The starting design was a 122-residue nanobody directed at a DUF1573 domain-containing protein from Desulfobacula sp.; the target sequence may represent just one domain. Every structure and binding outcome described here was computed, with no affinity measurement behind it.

Target sequence: MKKKTIFYLIWVIVFSISSCYAQDWELIGEKSVVGKKKVTDIEINNQGTSYKKIRFGVKNTALTIRKIIAYSQDGQKYEIDSPSYIKKDEFSPSISFSEKGIKLIKVRLIYRTKRHVIVQLYGIKAST

Starting nanobody: EVQLQASGGGLVQAGGSLRLSCAASGSSFKVLDMAWYRQSPGKERELVAKSYFEHTYLADSVKGRFTISNDAAKNTVDLQMNSLKPEDTAVYYCNAEIVYDGDPDGDVEDVWGQGTQVTVSS

Predicted structure:
Amino acid sequence: MKKKTIFYLIWVIVFSISSCYAQDWELIGEKSVVGKKKVTDIEINNQGTSYKKIRFGVKNTALTIRKIIAYSQDGQKYEIDSPSYIKKDEFSPSISFSEKGIKLIKVRLIYRTKRHVIVQLYGIKAST
Amino acid sequence: EVQLQASGGGLVQAGGSLRLSCAASGSSFKVLDMAWYRQSPGKERELVAKSYFEHTYLADSVKGRFTISNDAAKNTVDLQMNSLKPEDTAVYYCNAEIVYDGDPDGDVEDVWGQGTQVTVSS
Repeated sequence: MKKKTIFYLIWVIVFSISSCYAQDWELIGEKSVVGKKKVTDIEINNQGTSYKKIRFGVKNTALTIRKIIAYSQDGQKYEIDSPSYIKKDEFSPSISFSEKGIKLIKVRLIYRTKRHVIVQLYGIKAST
Repeated sequence: EVQLQASGGGLVQAGGSLRLSCAASGSSFKVLDMAWYRQSPGKERELVAKSYFEHTYLADSVKGRFTISNDAAKNTVDLQMNSLKPEDTAVYYCNAEIVYDGDPDGDVEDVWGQGTQVTVSS
């Protein structure tokens, strides 16, 4: 009884800690692009949702990001001159906004790739 | 080099209307977005209206009075200004975000018009 009860408590604690530790990254946009183009826009259905962090994932092939421009619902734009190289099935470094976040409507990428790439945009919601 | 040419400013009575127009011209470029900004004496330049994709931004001070429209085939953006107030008096600037076709290291560039004066008398 005591050993099984302690095992359950440890299991619940580990499970709870894992849930609290897990990042709440959600897929908020996706775009398929080719190497001949160097600028693309990833649109987000941002129905008043504020995001405090974003990052990119890539599928099919690697992607070089040269510049990122984030556009908010209030008309502000945020230029992020943070070049990165993202291998297939990996994530970019995260980009942080304020703790209140921004109501994101689209992200513009200036990029390079050799062939077709699927670019996935992930975000973490700001606290309400 | 891309140039923006704006027209349509002038003097108007309060409650009147003006239409500003702006055209981008040049070689081997693509317009991504176009916008109207304004600057009053002693104030910072502010975004008035921007047209991109299916979304349109309008500053709170002009909502319901101003309308932005663009013609992608002509690389033009228009600002229809109705029910004008003395507070709308400013120099209005056209802006375009562009990319050049033949530049392998190309970036998105902001191009600005010369500005056009709008004066609303009370």

Residues are numbered sequentially along each chain, without an antibody numbering scheme.

The nanobody sat against a largely β-stranded surface rich in lysine and arginine. In CDR1, Asp33 formed salt bridges with the target's Lys106 and Arg108, and Leu32 leaned on that arginine. In CDR2, Tyr52 and His55 lay against the target's Ile105, Phe53 against Glu43, and Tyr57 against Asp74 and Gly75. Framework Leu47 also met the target's Gly75.

In CDR3, Glu97 hydrogen-bonded to the target's Tyr71 and paired with Lys77 and Arg108. The binder's Asp107 paired with the target's Lys67, and its Asp110 with Lys77. The middle of the loop made backbone hydrogen bonds to the target's Lys38, Arg66 and Arg112, while binder Val108 rested on target Val39 and Ile110. Like charges came close where the binder's Lys50 approached Lys77 and its Asp110 approached Glu79.

## Mutant 1: positions 33 and 110

Changing aspartate 33 to glutamate in CDR1 and aspartate 110 to glycine in CDR3 was predicted to weaken binding severely. Asp33 had paired with the target's Lys106 and Arg108, and Asp110 with Lys77. The mutant could not be placed on the target with confidence, so its new contacts were unknown.

Glutamate keeps the charge but reaches farther, while glycine removes the charge and loosens the backbone. Either could have disturbed the salt bridges, and their effects could not be separated. The starting design remained the current lead.

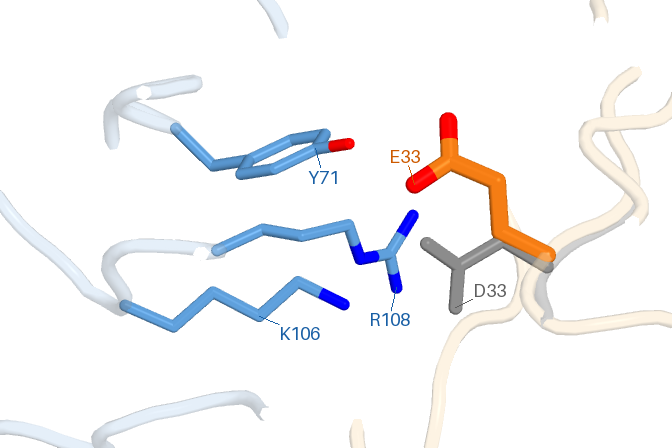
Aspartate 33 to glutamate, laid onto the earlier pose near target Tyr71, Lys106 and Arg108, with the old side chain gray, the new one orange and target residues blue. Here and below, any dashes link polar atoms that lie close in one sampled model; the discussion ignores those that don't recur across predictions.

## Mutant 2: position 55

With histidine 55 changed to tyrosine in CDR2, the nanobody was predicted to bind far worse. The histidine had rested against the target's Ile105, and the mutant gave no reliable pose to compare with it. Tyrosine is longer, but an aromatic ring is a reasonable neighbor for isoleucine, and the contacts did not explain the loss. The substitution was dropped.

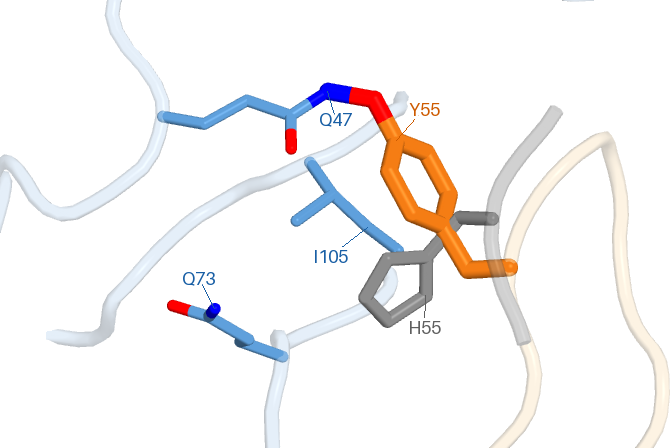
Histidine 55 to tyrosine, with target Gln47, Gln73 and Ile105.

## Mutant 3: position 106

Substituting CDR3 glycine 106 to histidine was predicted to impair binding greatly. The glycine backbone had hydrogen-bonded to the target's Arg66; with histidine, the placement of the whole nanobody became uncertain. A bulky imidazole may have suited this stretch of loop poorly, although no trustworthy structure was available to test that inference. The current lead kept its glycine.

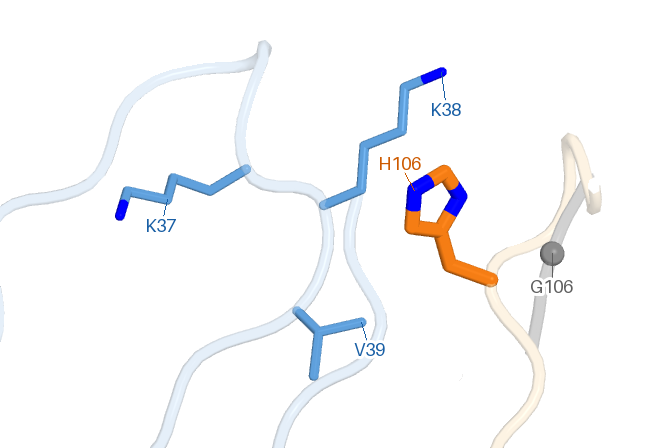
Glycine 106 to histidine, with target Lys37, Lys38 and Val39.

## Mutant 4: position 54

The substitution of glutamate 54 to serine in CDR2 was predicted to improve binding. The glutamate had made no consistent contact with the target, whereas serine formed a hydrogen bond to the target's Glu43.

The likely reason was that a neutral hydroxyl can donate a hydrogen bond to a carboxylate, while another carboxylate would tend to be repelled. Although much of the site was basic, this corner was acidic. The Ser54 mutant became the current lead.

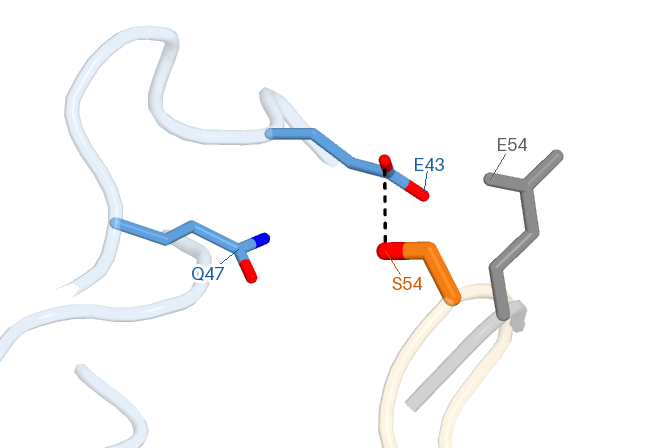
Glutamate 54 to serine, with target Glu43 and Gln47.

## Mutant 5: position 110

Binding was predicted to be much weaker when CDR3 aspartate 110 was changed to tyrosine. The aspartate had formed a salt bridge with the target's Lys77, despite lying close to the similarly charged Glu79. No dependable pose emerged for the tyrosine mutant.

Mutant 1 had also removed this carboxylate, with a similar result. Since both a tiny and a large replacement accompanied a loss, the missing charge was a plausible common cause, though only the tyrosine was tested alone. Asp110 was retained.

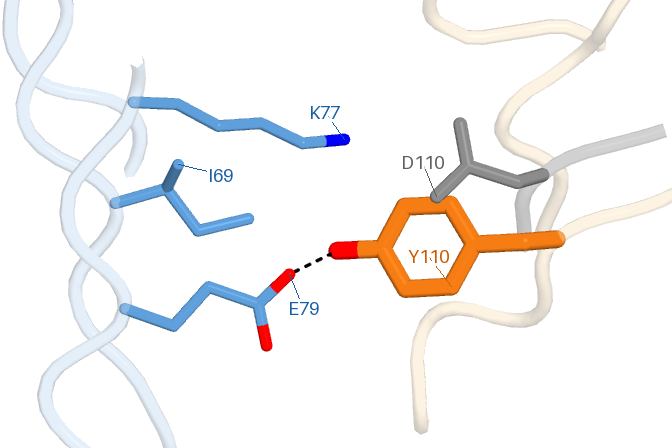
Aspartate 110 to tyrosine, with target Ile69, Lys77 and Glu79.

## Mutant 6: position 103

Changing CDR3 aspartate 103 to glutamate left predicted binding about the same. Both residues hydrogen-bonded to the target's Lys38 through the backbone. An extra side-chain methylene would be expected to matter little to such a contact, especially with the charge preserved. The current lead was unchanged.

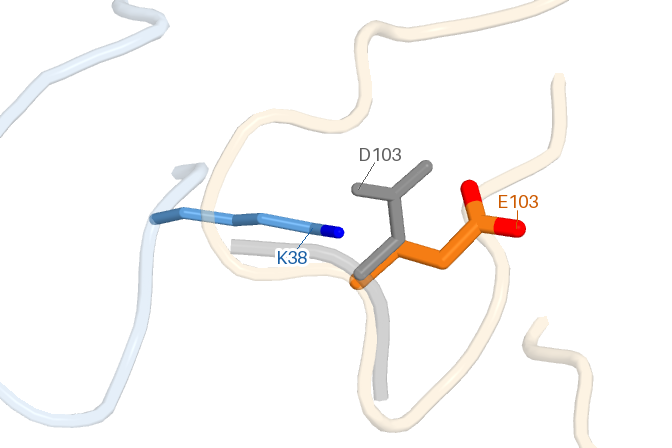
Aspartate 103 to glutamate, with target Lys38.

## Mutant 7: position 52

The mutant carrying tyrosine 52 to phenylalanine in CDR2 was predicted to bind worse. In the current lead, the tyrosine lay against the target's Tyr71, Ile105 and Lys106, and phenylalanine touched the same residues. Elsewhere, the binder's Lys50 gained contact with Tyr71, and its Asp33 no longer sat close to the target's Asp41.

None of this accounted for the decline. The hydroxyl removed by the substitution had shown no hydrogen bond to the target, so there was no basis for calling it essential. Phenylalanine was not carried forward.

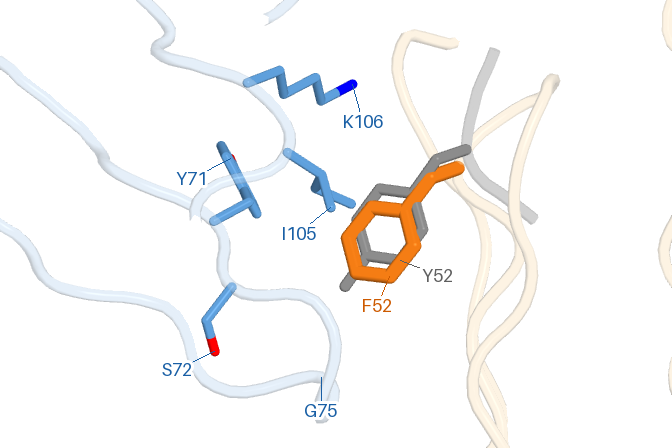
Tyrosine 52 to phenylalanine, with target Tyr71, Ser72, Gly75, Ile105 and Lys106.

## Mutant 8: position 101

For aspartate 101 to leucine in CDR3, no appreciable change in binding was predicted. Neither side chain engaged the target steadily, which probably explained why exchanging a charge for a hydrophobic group mattered so little. The close approach of binder Asp33 to target Asp41 again disappeared, without evident benefit. The current lead kept Asp101.

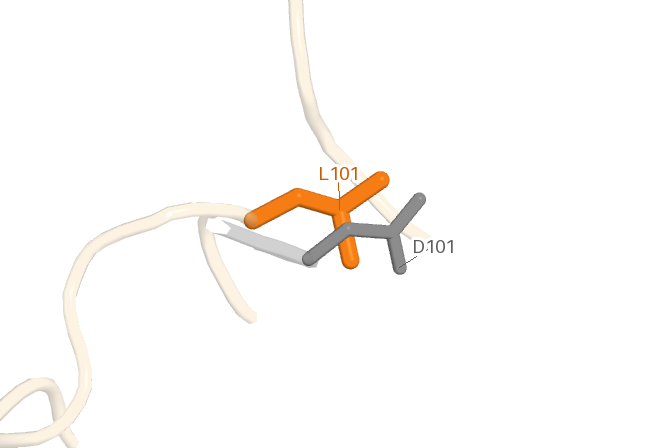
Aspartate 101 to leucine, with no target residue near enough to be drawn.

## Mutant 9: positions 52 and 106

Together, tyrosine 52 to methionine in CDR2 and glycine 106 to proline in CDR3 were predicted to strengthen binding. Methionine kept the tyrosine's contacts with the target's Tyr71 and Lys106 but gave up Ile105. Proline preserved the backbone hydrogen bond to the target's Arg66 and added contact with Lys38. The binder's Val108 also reached the target's Ile69, while its Asp103 and Asp105 lost their backbone hydrogen bonds to Lys38 and Arg66, respectively.

Flexible methionine may have fitted its neighbors in a way that rigid phenylalanine could not. Proline, more compact than histidine, may have steadied the loop while meeting the hydrocarbon part of the lysine. Neither was tested alone, so the gain belonged to the pair. Both entered the current lead, alongside Ser54.

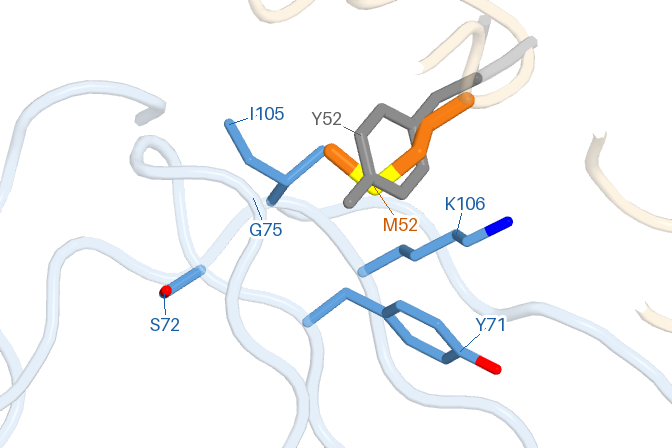
Tyrosine 52 to methionine, with target Tyr71, Ser72, Gly75, Ile105 and Lys106.

## Mutant 10: position 53

Changing phenylalanine 53 to glycine in CDR2 was predicted to improve binding. In the current lead, the ring had only grazed the target's Glu43, and glycine made similarly marginal contact with Glu43 and Lys106. The clearer changes were next door: binder Met52 now touched target Gly75, and binder Ser54 added a backbone hydrogen bond to Glu43.

Removing a poorly used ring and freeing the backbone may have let CDR2 settle into a better fit. Gly53 was carried into the current lead.

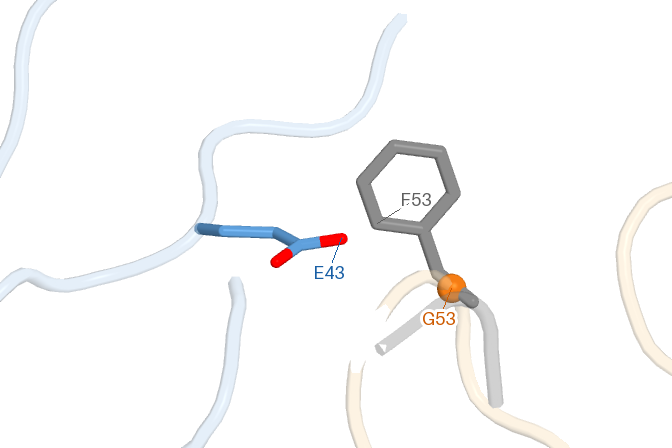
Phenylalanine 53 to glycine, with target Glu43.

## Mutant 11: position 28

The nanobody was predicted to bind about equally well with CDR1 serine 28 changed to glycine. The position had no lasting target contact before or after. Unlike at position 53, added flexibility here apparently did nothing for the interface, and serine stayed.

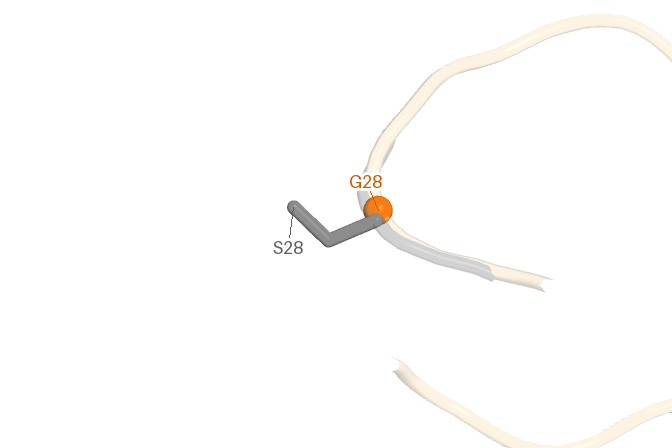
Serine 28 to glycine, with no target residue within drawing range.

## Mutant 12: position 105

Substituting CDR3 aspartate 105 to lysine had little effect on predicted binding. In the current lead, the aspartate formed a salt bridge with the target's Arg66; lysine lost that pairing but still lay against the arginine.

A long, flexible side chain can make contact while holding its charge away, which might explain why the reversal was tolerated. This salt bridge seemed dispensable, but lysine offered no advantage and was not adopted.

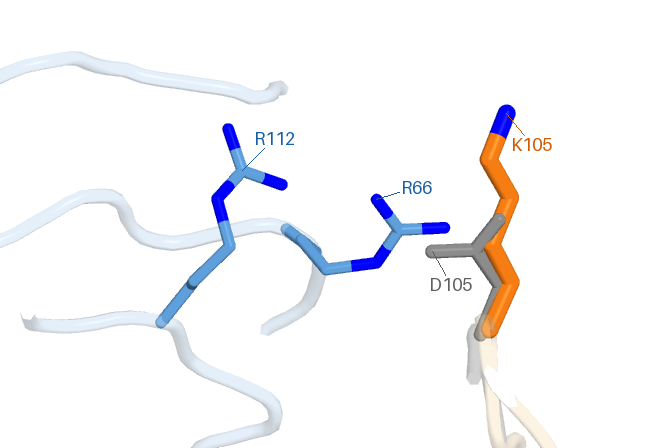
Aspartate 105 to lysine, with target Arg66 and Arg112.

## Mutant 13: position 57

Predicted binding held steady on changing tyrosine 57 to phenylalanine in CDR2. Tyrosine had rested on the target's Asp74, and phenylalanine touched both Asp74 and Gly75. The binder's Glu97 lost its close packing against the target's Lys77. The ring seemed sufficient at position 57, with little contribution from the hydroxyl. The current lead kept tyrosine.

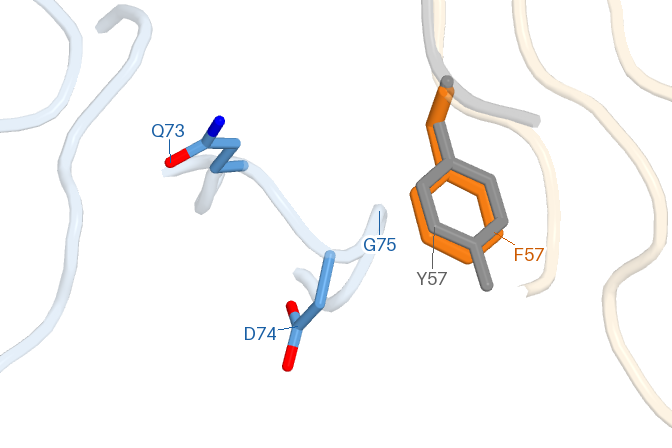
Tyrosine 57 to phenylalanine, with target Gln73, Asp74 and Gly75.

## Mutant 14: positions 30 and 55

The combination of lysine 30 to serine in CDR1 and histidine 55 to tyrosine in CDR2 was predicted to leave binding essentially unchanged. Neither residue at position 30 held a contact with the target. Tyr55 kept the histidine's contacts with the target's Gln73 and Ile105, and added a hydrogen bond to the Gln73 backbone.

The same tyrosine had brought a large predicted loss in mutant 2. Positions 52, 53, 54 and 106 had since changed, and Ser30 was also present, so tolerance seemed to depend on context, though the responsible change could not be identified. Neither substitution was kept.

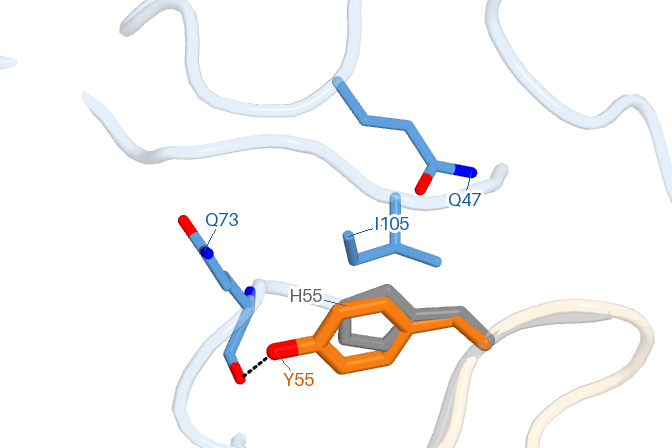
Histidine 55 to tyrosine, with target Gln47, Gln73 and Ile105.

## Mutant 15: position 97

Changing glutamate 97 to alanine in CDR3 was predicted to weaken binding drastically. The glutamate had hydrogen-bonded to the target's Tyr71, lain against Tyr71 and Lys77, and formed salt bridges with Lys77 and Arg108. The alanine mutant had no credible pose.

A methyl group supplies neither the reach nor the charge for those interactions, so the result suggested that Glu97 anchored the interface. It remained in the current lead.

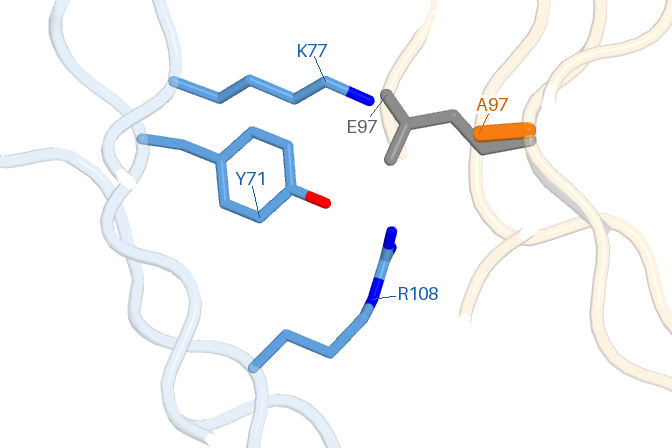
Glutamate 97 to alanine, laid onto the earlier pose, with target Tyr71, Lys77 and Arg108.

## Mutant 16: position 54

With CDR2 serine 54 changed to threonine, the design was predicted to bind much as before. Serine had hydrogen-bonded to the target's Glu43 through both side chain and backbone. Threonine kept the side-chain bond and pressed against the glutamate, but lost the backbone bond. The similar outcome supported the inference that a small hydroxyl-bearing residue suited this spot. Serine was retained.

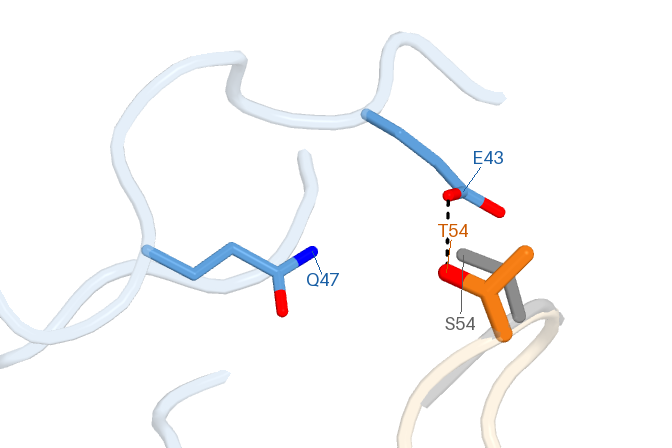
Serine 54 to threonine, with target Glu43 and Gln47.

## The final design

The best design overall was mutant 10, carrying tyrosine 52 to methionine, phenylalanine 53 to glycine, glutamate 54 to serine and glycine 106 to proline. It was predicted to bind far better than the starting nanobody, and its interface was modelled with confidence.

Final nanobody: EVQLQASGGGLVQAGGSLRLSCAASGSSFKVLDMAWYRQSPGKERELVAKSMGSHTYLADSVKGRFTISNDAAKNTVDLQMNSLKPEDTAVYYCNAEIVYDGDPDPDVEDVWGQGTQVTVSS

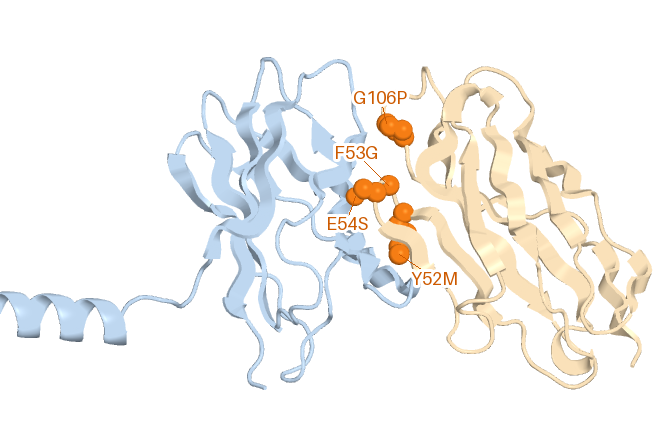
The whole final complex, with the target pale blue, the binder pale orange and the side chains that differ from the start shown as orange spheres.

## What the predictions favored

The predictions favored acidic binder residues facing the target's Lys77 and Arg108. The evidence was strongest for Glu97, which also engaged Tyr71, and for Asp110. Binder Asp33 and Asp107 kept their salt bridges, to target Lys106 and Arg108 and to Lys67 respectively, but neither was changed alone. Likewise, the hydrophobic contacts of binder Leu32, Leu47 and Val108 went untested.

Near the target's Glu43, the preferred arrangement was serine or threonine at binder position 54, with glycine at 53. Methionine at 52, against target Tyr71, and proline at 106, against target Lys38, were favored as a pair. Either tyrosine or phenylalanine served at 57, and positions 28, 101, 103 and 105 tolerated the substitutions tried without gain.

The predictions argued against removing the carboxylate at 97 or 110, and against glutamate at 54, phenylalanine at 52 or 53, and histidine at 106. Tyrosine at 55 was tolerated in only one setting, leaving histidine the safer choice.